User: Which surface of the target, archaeal ribosomal protein eS6, does this nanobody cover?
Target: MRVMQLIIADPKNGKSYKVEIPKDKEVEFVGKKIGDKVDGGVVGAAGYELELTGGSDDSGFPMRSDVAGQRKIRALLTKGVGYHTKEKGMQRKKVVRGNTYSSSIVQINAKIVKAGPIALDELFKSEGKKEEKK
Starting binder: QVQLVESGGGLVQAGGSLRLSCAASGFTDPIHIVHWYRQAPGKEREWVAAINMRTGTLHYADSVKGRFTISRDNAKNTVYLQMNSLKPEDTAVYYCNVIVERRSGIFDIYWGQGTQVTVSS

Computed backbone of the complex, before any changes:
């Protein structure tokens, strides 16, 4: 079962917060692009405005802001001229995703651009590791 | 199976009161934060109030301070929103939203289905 996670970076304190995006709210992200803003209330961060900064797909391939669309995996070869003696050792798989979020993206990175009334440290504070719980 | 059950909505005259409940069940970890939101027809969803279930800290939007009170029943994982001095502009579907830490540092978000509040003048 695929789960879409949002990782929110707070540039003021260097902390990150992981939140699972509810299934019925994934639509708020699909179709957006790196650089777009989203309302943090979707994930419980009331009043926050978040800027999308990247992500990765379900195979771990990263998104790139400089690649348009939802580009698929690609290794572009020069057409058949295998003059290439060097192609062999330098066969690089440059597998990336474009800058547009799709249902294949399972990790979304974002940063805070406007803070809400409740600090993320309060909203997403990790319990002090109740050691009794193991 | 996690459940959030909102109740207490209805039709009320301006100046009246309603008490909403958000009852949580099926959670294997303690709920950390409970928010109340509302959404009026044609408007964006608006945050209303929150309670930190670990500390008891309460937060209110300016538009409801002094009229709405959030409280809890620790034993029942239930949060209440007492809404007094209701105005027609309070008409909306009210949702509860909870934050739960499922694993250290990883948080799950749950939304209820909403309960309609209608305030007639």
């Amino acid at each position: 079962m695929r789960v879409m996670q949002l990782i929110i970076a707070d540039p003021k304190n260097g902390k990150s917060y992981k939140v699972e995006i509810p299934k019925d709210k994934e639509v708020e992200f699909v179709g957006k692009k790196i650089g777009d803003k989203v309302d943090g209330g979707v994930v419980g961060a009331a009043g926050y405005e978040l800027e999308l900064t990247g992500g990765s797909d379900d195979s771990g391939f990263p998104m790139r802001s400089d690649v348009a669309g939802q580009r698929k995996i690609r290794a572009l070869l020069t057409k058949g001229v295998g003059y290439h003696t060097k192609e062999k050792g330098m066969q690089r798989k440059k597998v990336v995703r474009g800058n547009t979020y799709s249902s294949s993206i399972v990790q979304i990175n974002a940063k805070i651009v406007k803070a809400g009334p409740i600090a993320l440290d309060e909203l997403f504070k990790s319990e002090g590791k109740k050691e009794e719980k193991k | 199976q996690v459940q959030l059950v909102e109740s207490g909505g209805g039709l009320v005259q301006a100046g009246g009161s309603l008490r909403l409940s958000c009852a949580a069940s099926g959670f294997t970890d303690p709920i950390h934060i409970v928010h109340w939101y509302r959404q009026a027809p044609g408007k964006e969803r608006e945050w209303v109030a929150a309670i930190n279930m670990r500390t008891g800290t309460l937060h209110y939007a300016d538009s409801v301070k002094g009229r709405f009170t959030i409280s809890r029943d620790n034993a029942k994982n239930t949060v209440y929103l007492q809404m007094n001095s209701l105005k027609p502009e309070d008409t909306a579907v009210y949702y509860c939203n909870v934050i739960v830490e499922r694993r250290s540092g990883i948080f799950d978000i749950y939304w209820g289905q909403g309960t309609q509040v209608t305030v007639s003048s």

Model: It covers the target's strand at Lys18 to Glu20, a helix and loop at Gly41 to Ala46, and the stretch from Pro117 to Glu127. Numbering is sequential along each chain, with no antibody scheme. All structures and binding effects here are predictions, not measurements.

User: Gain, loss or no change from swapping I33L and T57D into the binder?

Model: A predicted loss. The binder's Ile33 rests on the target's Leu123, while Thr57 grazes its Glu122. Aspartate might repel that glutamate, but the variant has no reliable pose to check.

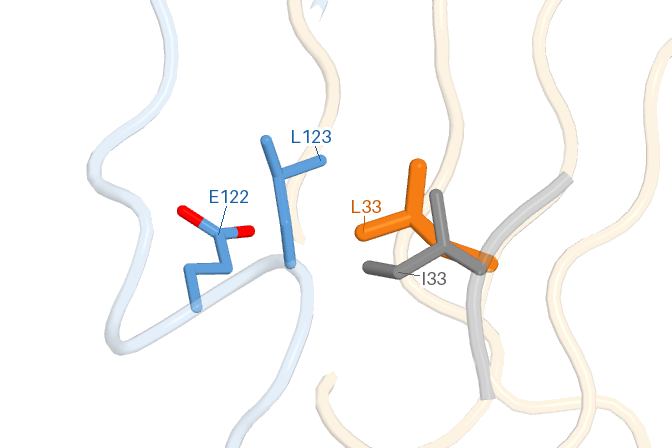
I33L near the target's Glu122 and Leu123, with the old side chain gray, the new orange and target residues blue. Throughout, dashed lines are the polar contacts of just the one model drawn; a bond that most other predictions lack is treated as absent in the text.

User: Do F107Y and I109G compromise recognition?

Model: Yes, predicted recognition suffers. In CDR3, Phe107 lies against the target's Phe124 and Lys125, and Ile109 against its Val19, Pro22 and Val43. Glycine would give up that hydrophobic cover, though the new pose is uncertain.

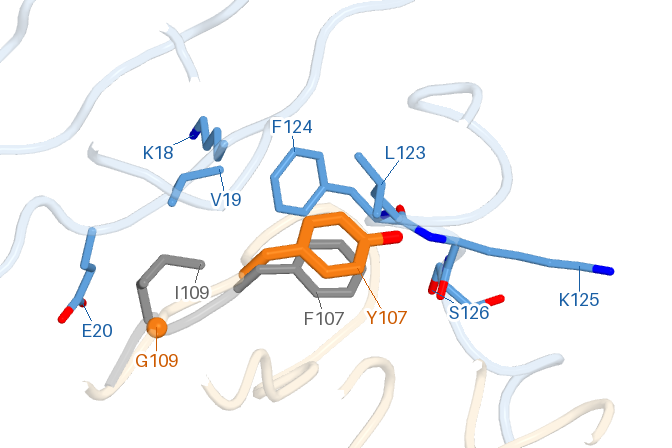
F107Y and I109G overlaid on the earlier pose, near the target's Val19 and Phe124.

User: Summarise the binding consequence of H35F with N52H.

Model: Reduced predicted binding, without a dependable pose. The binder's His35 hydrogen-bonds to the target's Gly44 backbone, and Asn52 to its Glu122. Phenylalanine cannot make the first bond, but either swap could be responsible.

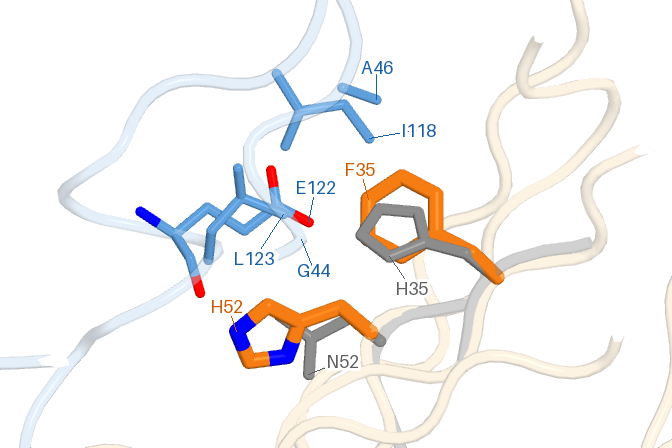
H35F and N52H overlaid on the earlier pose, near the target's Gly44 and Glu122.

User: Is the binder worse after P30I and D108G?

Model: No, it is predicted to bind better and becomes the running best. Binder position 30 makes no lasting contact either way. Glycine removes CDR3's Asp108 from beside the target's Glu20, plausibly relieving repulsion, though the swaps are not separated.

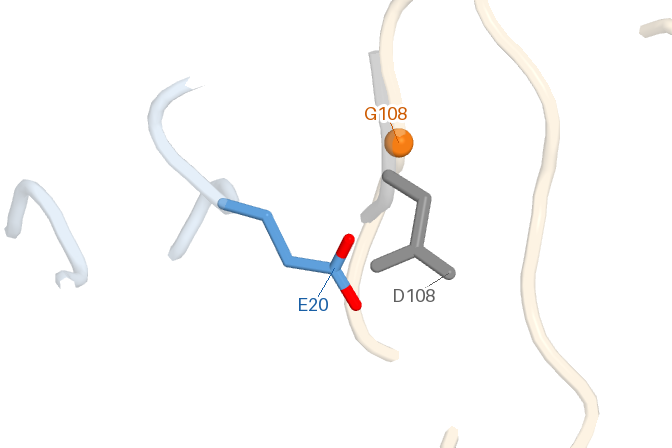
D108G beside the target's Glu20.

User: What does I33F bring: gain, loss or no change?

Model: Essentially no predicted change, so it is not kept. The larger CDR1 side chain reaches beyond the target's Leu123 to Ile118 and Glu122. The binder's Asn52, His59 and Ile99 lose packing there, perhaps cancelling the benefit.

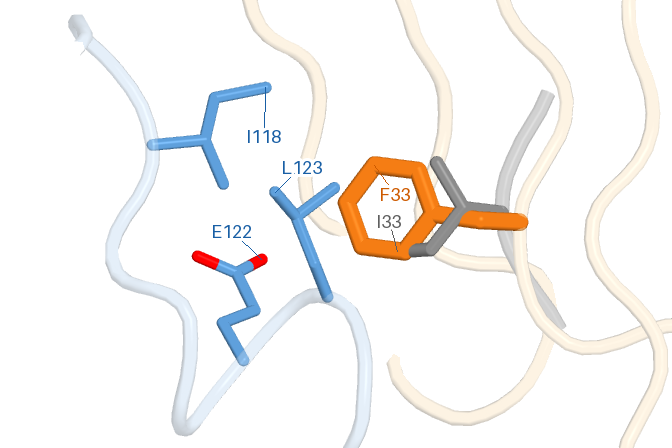
I33F with the target's Ile118, Glu122 and Leu123.

User: Is recognition compromised by N52G, R102F and G108V?

Model: Yes, severely, in the prediction. The binder loses Asn52's hydrogen bond to the target's Glu122 and Arg102's salt bridge to its Glu20. Valine adds packing against Glu20, probably a poor substitute for polar partners.

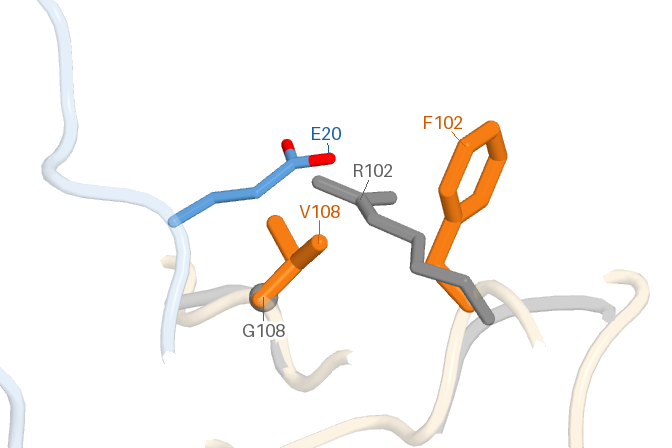
R102F and G108V around the target's Glu20.

User: Sum up the effect of E101P, F107L and G108K.

Model: Much weaker predicted binding. Leucine keeps the target's Val19 and Phe124 but loses Phe107's contact with its Lys125 and backbone bond to its Glu20. The new lysine only brushes Glu20, and proline may distort CDR3.

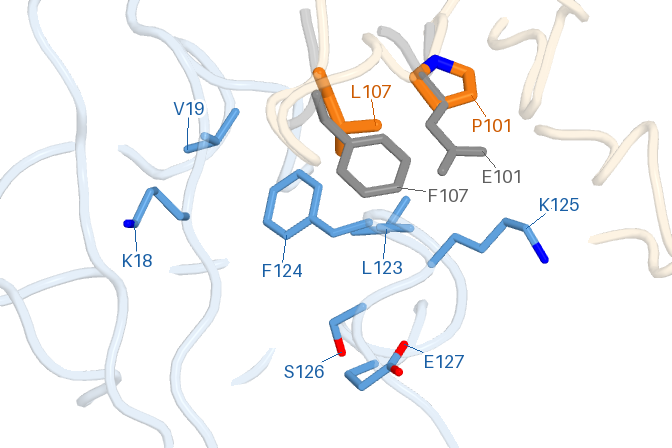
F107L and E101P near the target's Val19, Phe124 and Glu127.

User: Do N52S, G105F and I106Y make a worse binder than the running best?

Model: Yes, far worse by prediction. Phenylalanine reaches the target's Ser126, and tyrosine trades its Val19 for hydrogen bonds to its Gln5 and Glu20. Serine, however, loses Asn52's bond to the target's Glu122, which may outweigh those additions.

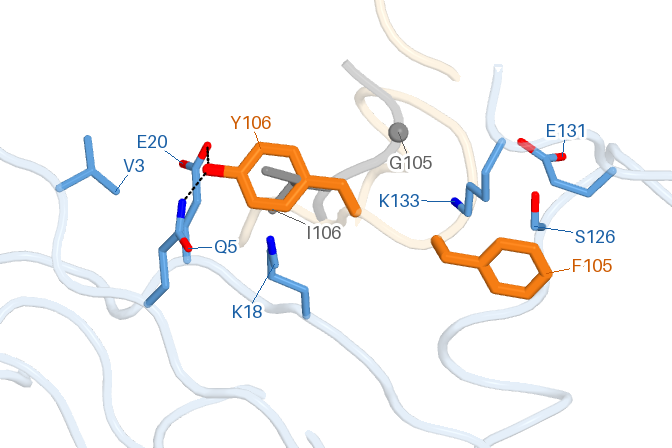
I106Y and G105F near the target's Gln5, Glu20 and Ser126.

User: Gain, loss or no change from R102S?

Model: A predicted gain, and the new running best. Serine replaces the salt bridge to the target's Glu20 with a hydrogen bond, while the binder's Arg54 regains a salt bridge to the target's Glu127. The benefit may come from such shifts elsewhere.

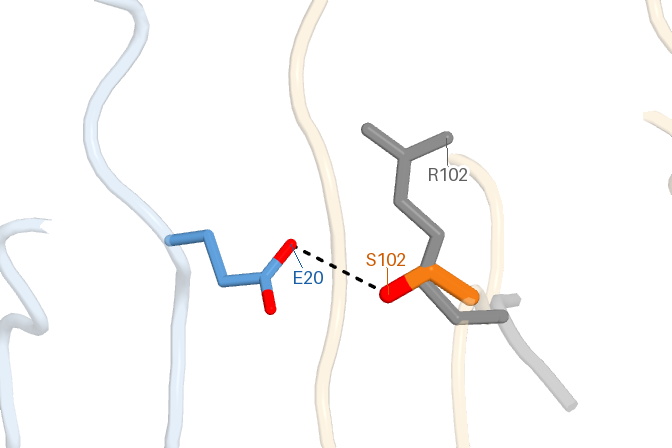
R102S beside the target's Glu20.

User: Does H32N compromise recognition?

Model: No, predicted recognition improves, and the swap is carried forward. CDR1's His32 hydrogen-bonds to the target's backbone at Glu122 and Leu123, whereas asparagine only skims its Leu123 and Lys125. These contacts do not explain the gain.

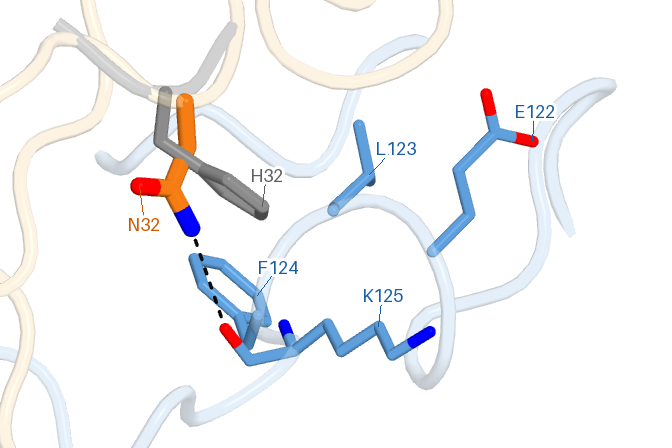
H32N near the target's Glu122, Leu123 and Lys125.

User: Summarise what I106D with F107E does to binding.

Model: Predicted binding falls sharply, and no trustworthy pose emerges. The binder's Ile106 lies on the target's Lys18 and Glu20, and Phe107 on its Phe124 to Ser126. Two acids would sacrifice hydrophobic packing and probably repel Glu20.

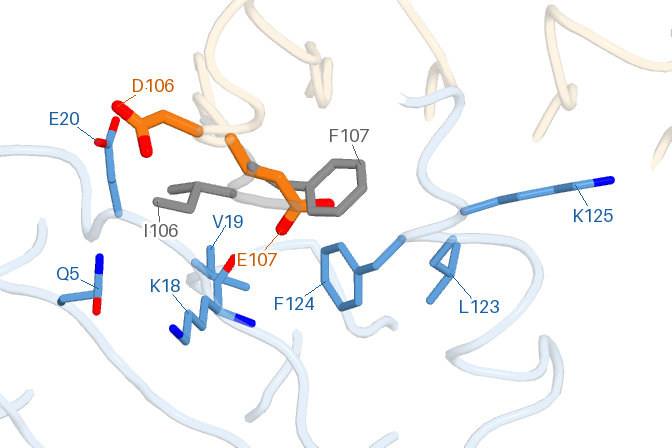
F107E and I106D overlaid on the earlier pose, near the target's Lys18, Glu20 and Phe124.

User: Is the binder worse with I30D and S102W?

Model: Yes, it is predicted to bind worse. Binder position 30 still has no steady partner, and tryptophan keeps the hydrogen bond to the target's Glu20 while adding packing. Framework Tyr37 and Arg45 lose the target's Gly41 and Asp39, respectively, suggesting the binder shifts.

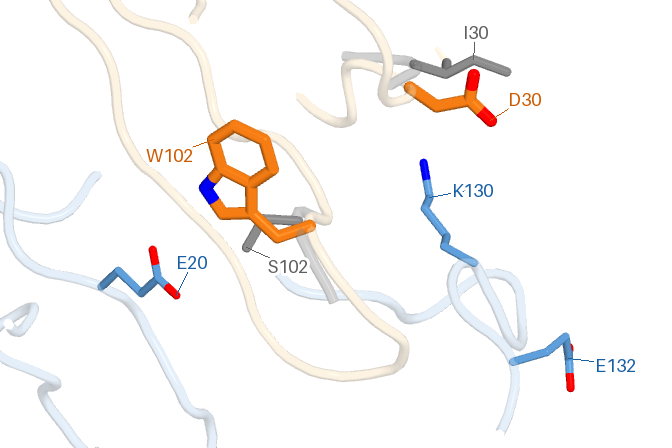
S102W and I30D, with the target's Glu20, Lys130 and Glu132.

User: Gain, loss or no change from I33F, E101A and S102R?

Model: A predicted gain, and all three enter the running best. Phenylalanine again spans the target's Ile118, Glu122 and Leu123, and arginine restores the salt bridge to its Glu20. Alanine gives up Glu101's bonds to the target's Ser126 and Glu127 but removes an acid near that glutamate. Earlier, I33F alone was neutral and serine beat arginine, so context seems to matter.

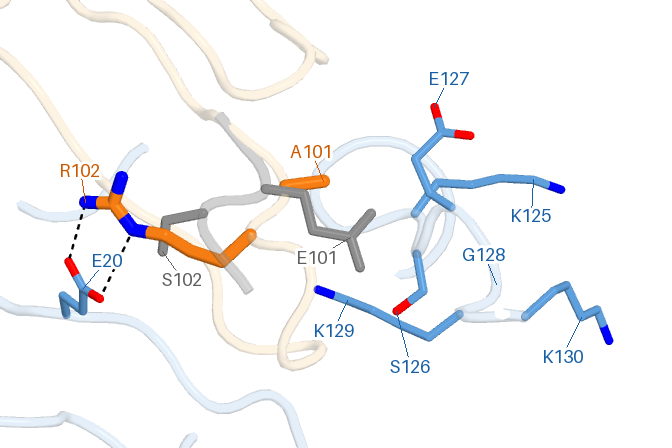
E101A and S102R near the target's Glu20, Ser126 and Glu127.

User: Do R102D and F107M compromise recognition?

Model: Yes, heavily, according to the prediction. Aspartate turns the salt bridge with the target's Glu20 into a meeting of like charges. Methionine retains much of Phe107's packing but loses the target's Ser126 and the backbone bond to its Lys18.

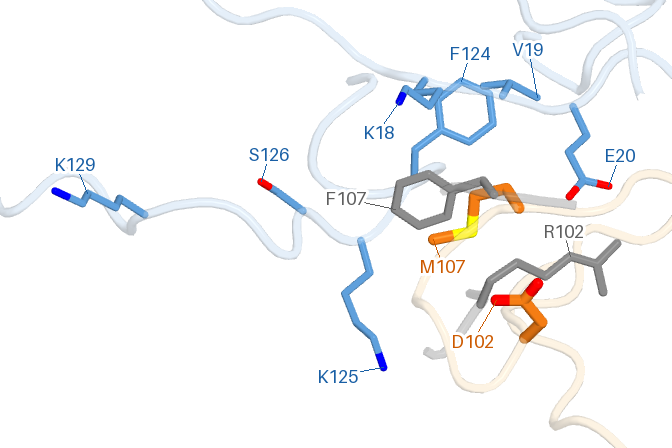
F107M and R102D near the target's Lys18, Glu20 and Phe124.

User: What is the binding consequence of F107Y alone?

Model: Greatly reduced predicted binding. Tyrosine keeps the backbone pairing and most packing, and adds hydrogen bonds to the target's backbone from Phe124 to Ser126. The contacts hardly explain this; accommodating a hydroxyl may cost more than those bonds repay.

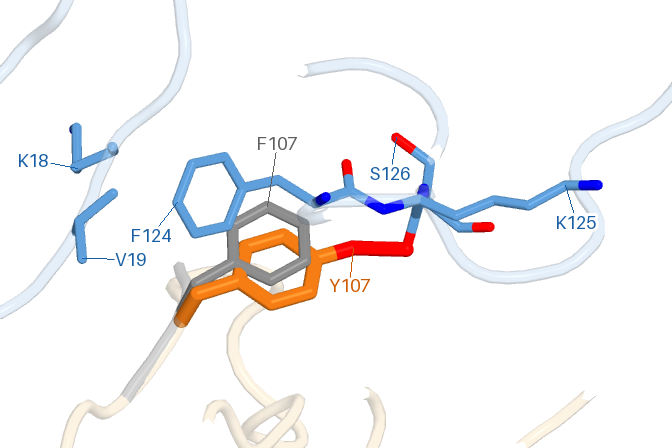
F107Y among the target's Val19, Phe124, Lys125 and Ser126.

User: Is the binder worse after I109H?

Model: Yes, it is predicted to bind far worse. Histidine keeps the target's Pro22 and Val43 and bonds to its Glu20 backbone, but loses its Val19. The binder's Trp111 also loses its bond to the target's Val42. A polar ring seems ill suited to this hydrophobic patch.

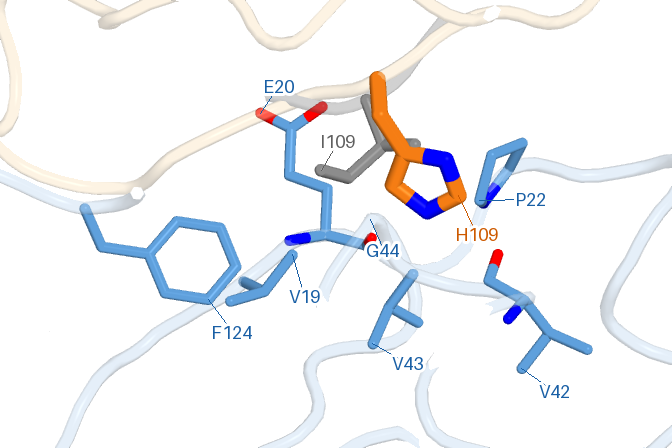
I109H among the target's Val19, Glu20, Pro22 and Val43.

User: Gain, loss or no change from N52E?

Model: A large predicted loss. CDR2's Asn52 hydrogen-bonds to the target's Glu122, whereas glutamate confronts it with a like charge. The binder's His59 loses its bond to Glu122 too, consistent with repulsion unsettling the site.

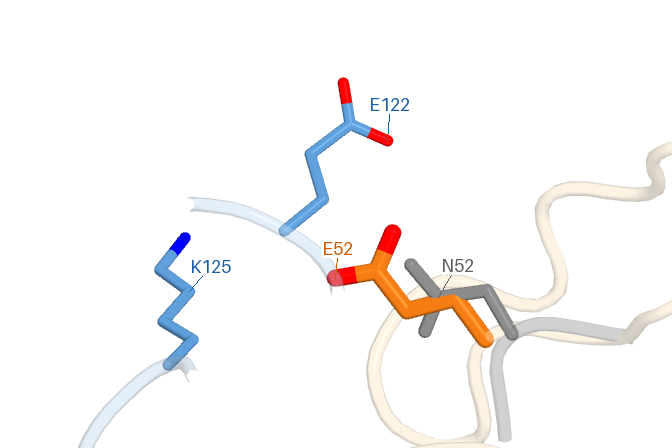
N52E near the target's Glu122 and Lys125.

User: Which design is best overall?

Model: The variant that adds I33F, E101A and S102R, predicted to bind far better than the start, with a confident interface. Its net swaps are P30I, H32N, I33F, E101A and D108G.
Final binder: QVQLVESGGGLVQAGGSLRLSCAASGFTDIINFVHWYRQAPGKEREWVAAINMRTGTLHYADSVKGRFTISRDNAKNTVYLQMNSLKPEDTAVYYCNVIVARRSGIFGIYWGQGTQVTVSS

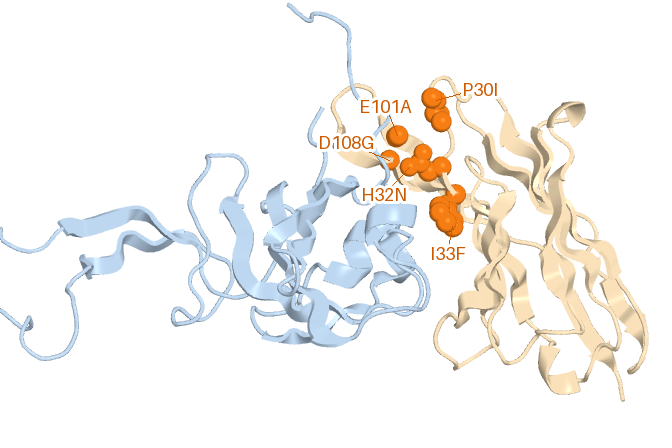
The final complex, target pale blue and binder pale orange, with side chains that differ from the start as orange spheres.

User: What does this target want from a binder?

Model: The predictions favor a hydrophobic CDR3 lying along the target's strand. The binder's Phe107 pairs with the backbone of the target's Lys18 and Glu20 and covers its Phe124, while Ile109 covers its Val19, Pro22 and Val43. Tyrosine at 107 and histidine at 109 each fare badly despite added hydrogen bonds.

Near the target's Glu122, they favor a neutral donor, the binder's Asn52, with isoleucine or phenylalanine at binder position 33 covering the target's Leu123. Asparagine beats histidine at binder position 32, and 102 can meet the target's Glu20 with serine or arginine, depending on context. The binder's His35, Tyr37 and Trp111 bond to the target's backbone between Gly41 and Gly44, though none is tested alone.

The predictions argue against acids facing the target's Glu122 or Glu20. That is clearest at binder position 52, and suggested by combined swaps at 102, 106, 107 and 108.